# Nanobody designs against a DUF4440 domain-containing protein

The target is a DUF4440 domain-containing protein from Pseudomonadota: MTGADDAQDHAEIDALIAAFYGAFDNRGGRATPAEALRDMFLPEAIVTRAAGSGTDTMTVDSFIAPRARMLSDGTLTDFHEWETHARTQVLRDIACRHSTYEKRGLYQGTPYDAGGAKLFQLVRTLRGWRIASIAWEDDP

The starting binder is a nanobody: QLQLVESGGGLVQAGGSMRLSCAASRNIRISVYGWHRQAPGKQRELVAKISNIGTYYADSVKGRFTISRDNTKNTVYLQMNSLKVEDTAVYYCAAFDPSDFEIYWGQGTQVTVSS

Modelled complex:
């Protein structure tokens, strides 16, 4: 494993995850780029939310669709989410990223904020790095 | 999933006070909670909202109603003072959970204000 190859992989993963978080930014009326967001994932990727006594496991489409809807129908405005800290480990063609985030917006005009953590599993494909799975939990 | 259970409703004389409670199944610090009401034959309307950084009140209740929450009990309250007959309605607790982009509703509790 060379430092140049490792640095290239880390930079590509950084850019992918920044684009992932940025996909939900609807400030200024920006639309969710659903096709670009879908392309960040393997088609069979699994997205799982931890929710105390239960879990909520989603496909890529069932993760994206409700978010795109709420971000476009006036319910949630001036929303953005950003990574606050990350640690990435790359092992040739697989990687994991431990990510913390914050987010804020206006729910029907009322401001709120939140934070949490996401664990990403990533794989290198012929088209670059892609998300194979996410597990996440908002802070209590 | 988040579950909401309202309590505290009932009959009260005009000018009186009442406190509604809404117990949530998990920590509510990061959610936006709201109280809505629906009088007979009318549309459900927003009464008050609370998040971790702000509150909002409908003009018709501002100064009389106070929304608050107790994160240690996972409970949101609506303190209603100086009640009027027109406050008579079923009151519903609602929550927006930003982690799953979903809106949850309670079953409602009746508040009846008599003259």
């Amino acid at each position: 494993m060379t430092g140049a190859d490792d640095a290239q992989d880390h930079a590509e993963i950084d850019a992918l995850i920044a684009a992932f978080y940025g996909a939900f930014d609807n400030r200024g009326g920006r639309a969710t780029p659903a096709e670009a967001l879908r392309d960040m994932f393997l088609p069979e990727a699994i997205v799982t939310r931890a929710a105390g006594s239960g879990t909520d496991t989603m496909t890529v489409d069932s993760f994206i669709a409700p978010r795109a809807r709420m971000l476009s129908d006036g319910t949630l405005t001036d929303f953005h989410e950003w990574e606050t800290h990350a640690r990435t480990q790359v092992l040739r063609d697989i990687a994991c990223r431990h990510s913390t985030y914050e987010k804020r917006g206006l729910y029907q005009g009322t401001p709120y904020d939140a934070g949490g953590a996401k664990l990403f599993q990533l794989v290198r494909t012929l088209r670059g790095w892609r998300i194979a799975s996410i597990a996440w939990e908002d802070d209590p | 999933q988040l579950q909401l259970v309202e309590s505290g409703g009932g009959l009260v004389q005009a000018g009186g006070s009442m406190r509604l409670s809404c117990a949530a199944s998990r920590n509510i610090r990061i959610s936006v909670y709201g109280w809505h009401r629906q009088a007979p034959g009318k549309q459900r309307e927003l009464v008050a909202k609370i998040s971790n950084i702000g509150t909002y009140y409908a003009d018709s209740v501002k100064g009389r109603f106070t929304i608050s929450r107790d994160n240690t009990k996972n409970t949101v309250y609506l303190q209603m003072n100086s009640l009027k007959v027109e406050d008579t309605a079923v009151y519903y607790c609602a929550a927006f959970d930003p982690s799953d982009f979903e809106i949850y509703w309670g079953q409602g509790t009746q508040v009846t204000v008599s003259s």

The site spans a target helix carrying Arg67, Met70 and Leu71, strands carrying Arg49, Lys103, Tyr107 and Thr110 to Asp113, and neighbouring loops. The binder's CDR3 reaches across helix and strands, CDR2 follows the stretch around target Pro111, and CDR1 lies between target Tyr112 and Pro140. Both chains are numbered sequentially, without an antibody scheme.

Every structure here is a computed model, and every outcome a prediction rather than a measurement. Each design is made from the best so far, which we call the parent.

1. Would swapping the parent for the Ser51Asn design improve our binder? No, the prediction is a setback. In CDR2, Ser51 hydrogen bonds to the backbone of target Pro111 and rests against target Tyr112. The new design cannot be placed reliably on the target, so we can only infer that the longer amide fits poorly where a small hydroxyl sits close to the strand.

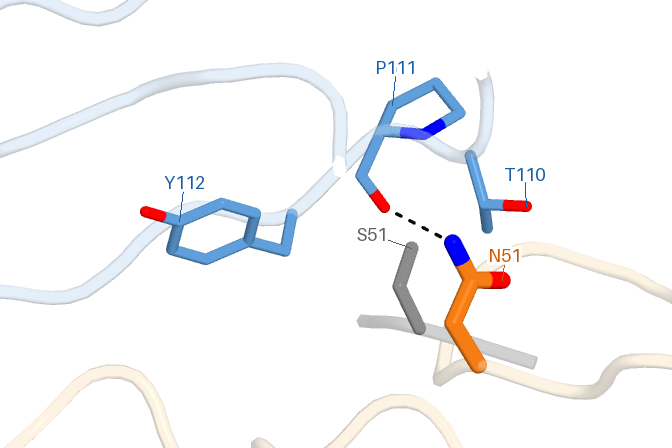
Ser51Asn beside target Thr110, Pro111 and Tyr112, with the old side chain gray, the new one orange and target residues blue. Throughout, dashed lines are the polar contacts of just the one model drawn; only those that persist from model to model count as bonds in the text.

2. Is Ile103Phe positive, negative or null for affinity? Strongly negative, by prediction. Ile103, in CDR3, lies against target Met70 and Tyr107. With phenylalanine the model gives no trustworthy arrangement to inspect. Both side chains are hydrophobic, so the size and rigid shape of the ring are the likelier trouble.

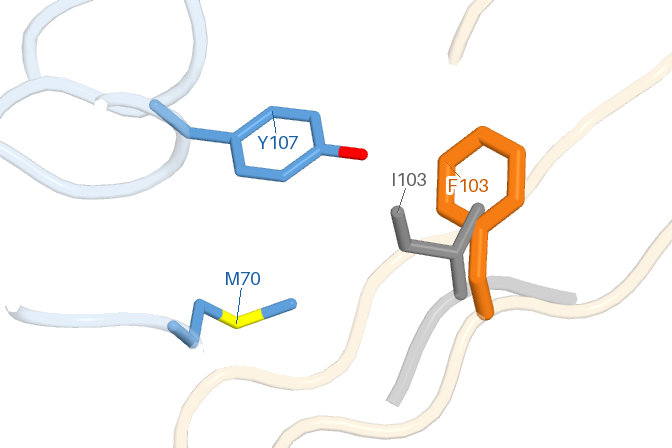
Ile103Phe with target Met70 and Tyr107.

3. Does Asp100Lys make a better binder, a worse one or an equivalent? A worse binder, as modelled. Asp100, in CDR3, forms a salt bridge with target Arg49. Where the lysine would sit is uncertain, but reversing the charge plausibly turns that attraction into repulsion.

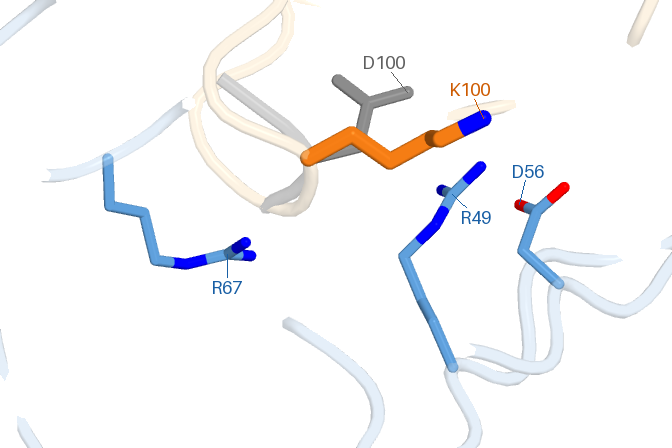
Asp100Lys near target Arg49, Asp56 and Arg67.

4. Would you expect Tyr56Thr and Asp100Leu together to destabilise the complex? No, the complex is predicted to be stabilised. In CDR2, Tyr56 only grazes target Thr110, whereas threonine hydrogen bonds to it. Leu100 gives up the salt bridge but lies against target Arg49, Asp56 and Trp136. CDR1 contacts shift too: Ile28 meets target Ala51 and Ser31 meets target Tyr112, while Ile30 leaves target Asp138. This comparison cannot divide the credit, and both edits pass into the new parent.

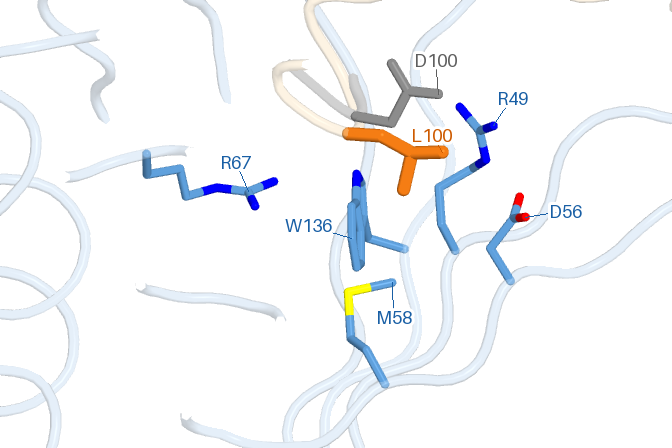
Asp100Leu among target Arg49, Asp56, Met58, Arg67 and Trp136.

5. Would trading the parent for the Gly54Glu design improve matters? Yes, an improvement is predicted. Gly54, in CDR2, has no side chain and scarcely reaches target Thr110. Glutamate settles against target Pro111. No salt bridge appears, so the benefit may come from its carbon chain covering the proline ring. Glu54 is carried forward.

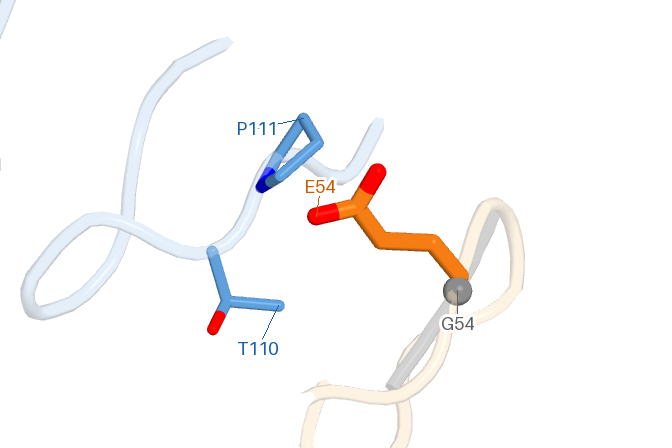
Gly54Glu beside target Thr110 and Pro111.

6. How would you rate Leu100Asp for affinity: positive, negative or null? Negative, the model suggests. Aspartate restores the salt bridge to target Arg49 but loses the contacts that leucine now makes with target Asp56, Met58 and Trp136. Binder Arg26 also loses a salt bridge to target Asp56. This reversal isolates position 100 and suggests that covering a partly nonpolar patch is worth more here than pairing charges, which must shed water to meet. Leucine stays.

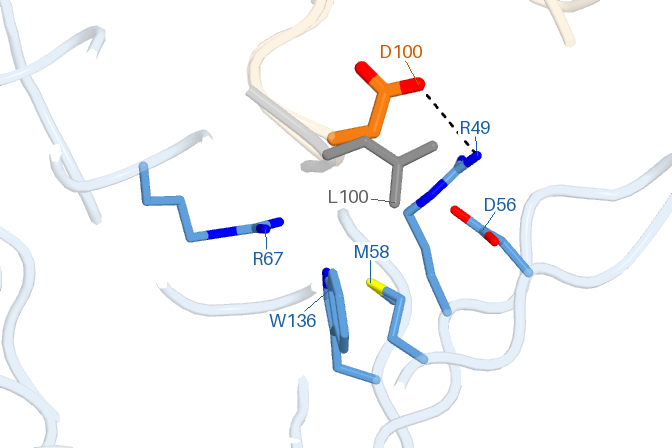
Leu100Asp with target Arg49, Asp56, Met58, Arg67 and Trp136.

7. What about Pro98Ser: better binder, worse binder or equivalent? Better, according to the prediction. Pro98, in CDR3, touches target Tyr112 and hydrogen bonds through its backbone to target Lys103. Serine keeps both interactions and adds a side-chain hydrogen bond to that lysine, which proline cannot offer. The added bond probably explains the gain, and Ser98 joins the parent.

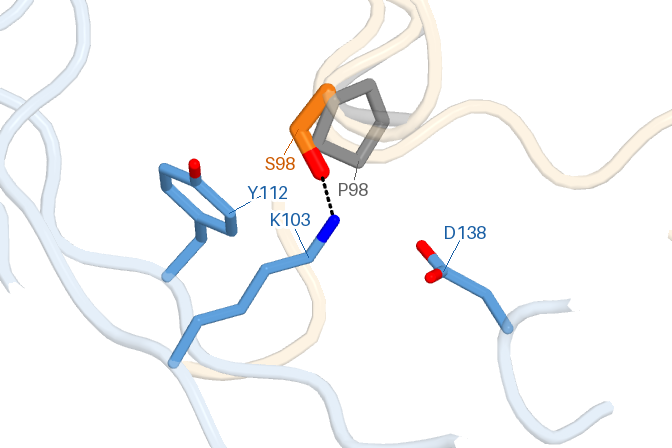
Pro98Ser near target Lys103, Tyr112 and Asp138.

8. Should we expect Ser51Thr with Glu102Phe to destabilise the complex? Yes, it is computed to be less stable. Thr51 keeps the hydrogen bond to the backbone of target Pro111 and presses against target Thr110, Pro111 and Tyr112. In CDR3, position 102 only skims the target helix with either side chain. These contacts do not explain the loss. Crowding at 51 and an exposed ring at 102 are both possible, and neither edit is kept.

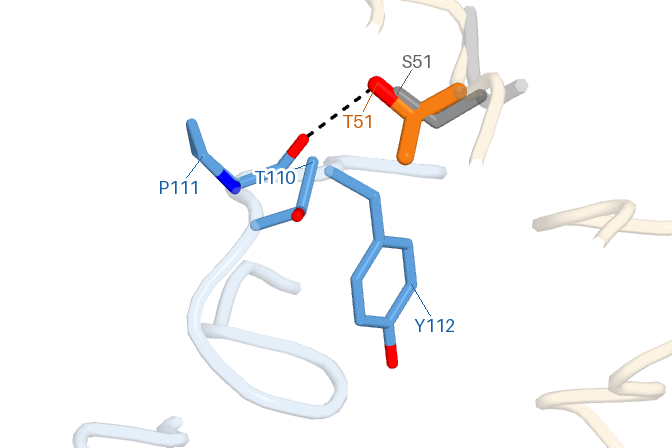
Ser51Thr beside target Thr110, Pro111 and Tyr112.

9. Would replacing the parent with the Phe96Val design be a step forward? No, a large setback is predicted. The ring of Phe96, in CDR3, spans target Met70, Tyr107 and Tyr112, of which valine reaches only Tyr107. Binder Ser98 also loses its hydrogen bonds to target Lys103, and binder Ser99 its bond to target Arg49. The ring seems both to fill hydrophobic space and to hold the loop in position.

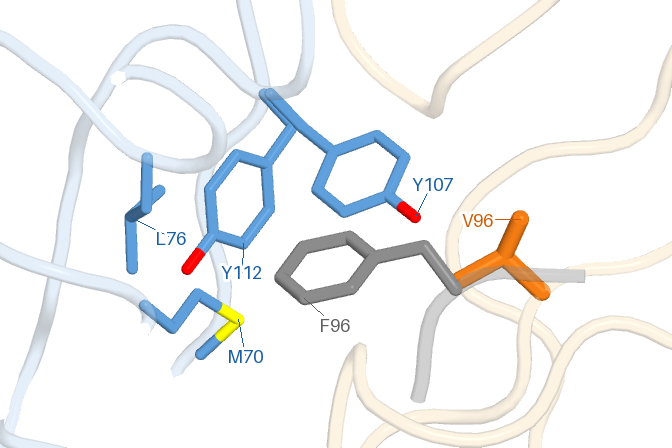
Phe96Val among target Met70, Leu76, Tyr107 and Tyr112.

10. Would you call Val32Met positive, negative or null for affinity? Negative, as computed. Val32, in CDR1, sits against target Tyr107 and Tyr112. Methionine keeps the first but trades the second for target Thr110. A compact, branched side chain probably suits these aromatic neighbours better than a long, flexible one.

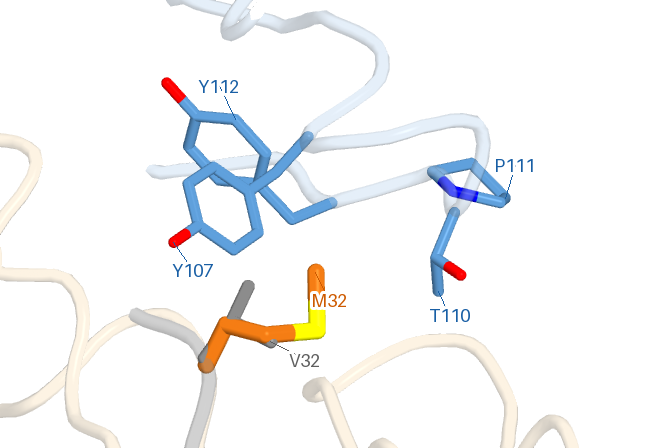
Val32Met with target Tyr107, Thr110, Pro111 and Tyr112.

11. Do Arg26Ser and Phe101Ile give a better, worse or equivalent binder? A far worse one, by prediction. Phe101, in CDR3, nestles among target Pro66, Arg67, Met70, Leu71, Leu76 and Phe79, and isoleucine retains only Arg67 and Met70. In CDR1, serine forfeits the salt bridge from Arg26 to target Asp56. The side-chain bond from binder Ser98 to target Lys103 goes as well. An underfilled hydrophobic pocket is a plausible cause, although the paired edits prevent firm blame.

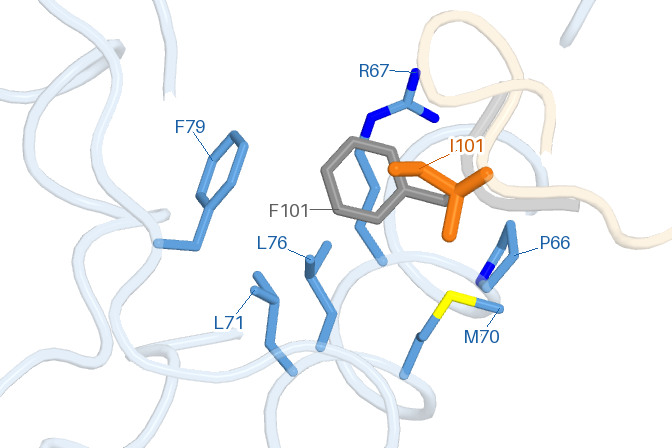
Phe101Ile among target Pro66, Arg67, Met70, Leu71, Leu76 and Phe79.

12. Would you expect Lys49Trp to destabilise the complex? Yes, the modelled complex is likely destabilised. Lys49, in CDR2, hydrogen bonds to target Thr110 and to the backbone of target Tyr107 and Gln108. Tryptophan leans on target Tyr107 and Thr110 but makes none of those bonds. Its broad ring apparently cannot replace an amino group that donates in several directions.

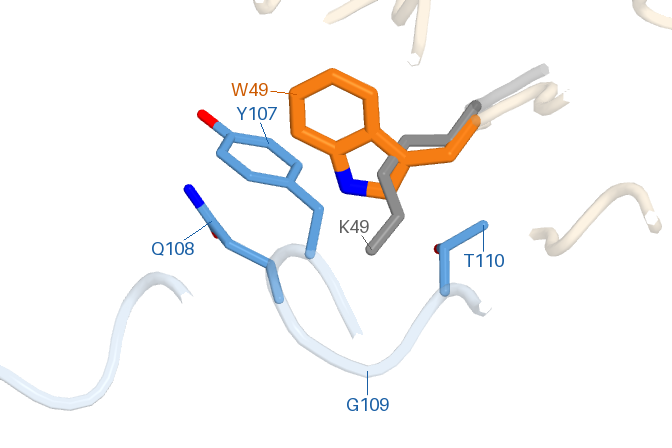
Lys49Trp beside target Tyr107, Gln108, Gly109 and Thr110.

13. Would exchanging the parent for the Arg26Gln design help? No, the predicted change is lateral. Binder Arg26 pairs with target Asp56 but also sits near the positive charge of target Arg49, whereas glutamine merely brushes target Ser53. Losing an attraction and a repulsion together may roughly cancel. The parent keeps arginine.

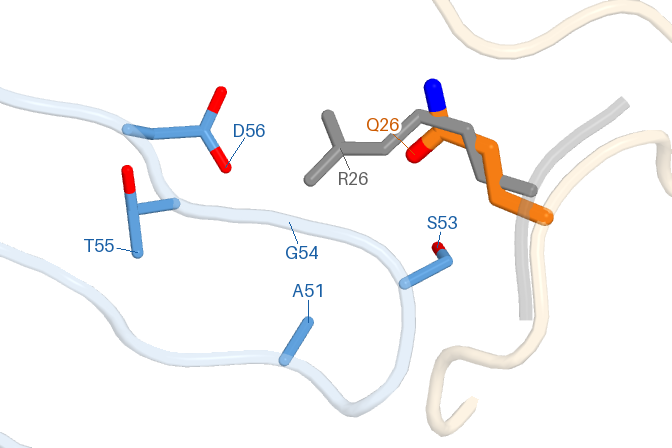
Arg26Gln near target Ala51, Ser53, Gly54, Thr55 and Asp56.

14. Are Arg26His and Ser51Leu together positive, negative or null for affinity? Strongly negative, the model indicates. His26 finds no lasting partner, and Leu51 loses both the hydrogen bond to the backbone of target Pro111 and the contact with target Tyr112. Binder Val32 also parts from that tyrosine, and binder Asn52 loses its bond to the backbone of target Asp113. Leucine may push CDR2 off the strand, consistent with the other enlargements at 51, though histidine could contribute.

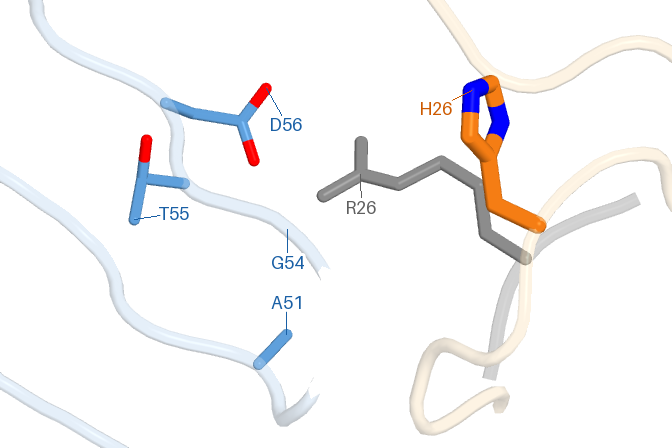
Arg26His near target Ala51, Gly54, Thr55 and Asp56.

15. How do you judge Ile103Thr: better binder, worse binder or equivalent? Equivalent, as predicted. Threonine exchanges isoleucine's nonpolar contacts with target Met70 and Tyr107 for a hydrogen bond to that tyrosine, and binder Glu102 gains a salt bridge to target Arg69. The polar gains may offset the lost packing. The parent keeps isoleucine.

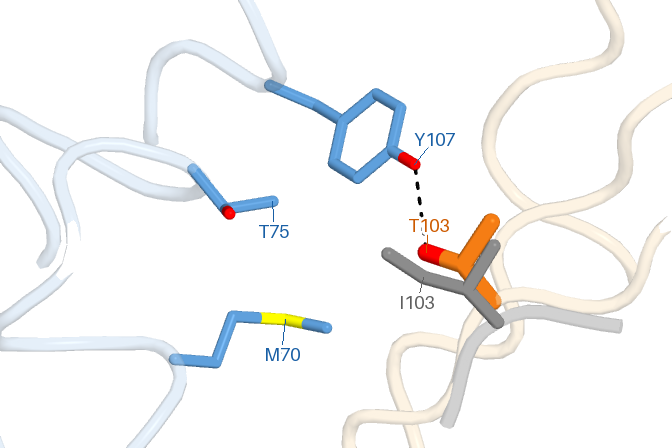
Ile103Thr with target Met70, Thr75 and Tyr107.

The best design overall carries Gly54Glu, Tyr56Thr, Pro98Ser and Asp100Leu. Its interface is modelled with confidence, and it is predicted to bind far better than the start.

Its sequence is: QLQLVESGGGLVQAGGSMRLSCAASRNIRISVYGWHRQAPGKQRELVAKISNIETTYADSVKGRFTISRDNTKNTVYLQMNSLKVEDTAVYYCAAFDSSLFEIYWGQGTQVTVSS

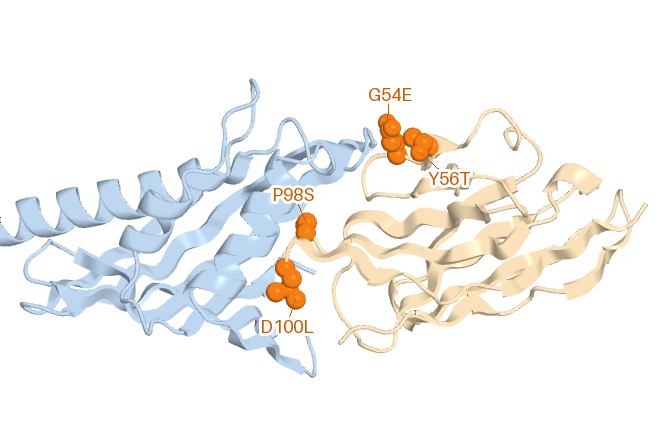
The whole final complex, with the target pale blue, the binder pale orange and side chains that differ from the start as orange spheres.

So what does this target want from a binder? The predictions favour a CDR3 with large hydrophobic side chains: Phe96 across target Met70, Tyr107 and Tyr112, Leu100 beside target Met58 and Trp136, and probably Phe101 between the target helix and the following loop. Serine at binder position 98 supplies a hydroxyl for target Lys103, and compact Val32 in CDR1 suits the target tyrosines.

In CDR2, they favour hydrogen bonds to the target backbone from Lys49 and a small Ser51, with Glu54 reaching target Pro111. Binder Thr56 is never tested alone, so its contribution remains open. There is some latitude at binder position 26, which tolerates glutamine, and at 103, which tolerates threonine.

On the binder, the predictions argue against enlarging 51, lengthening 32, putting an aromatic ring at 49 or 103, and shrinking the ring at 96 or, less certainly, 101. They also favour leucine over either charge at 100, even when a salt bridge is on offer.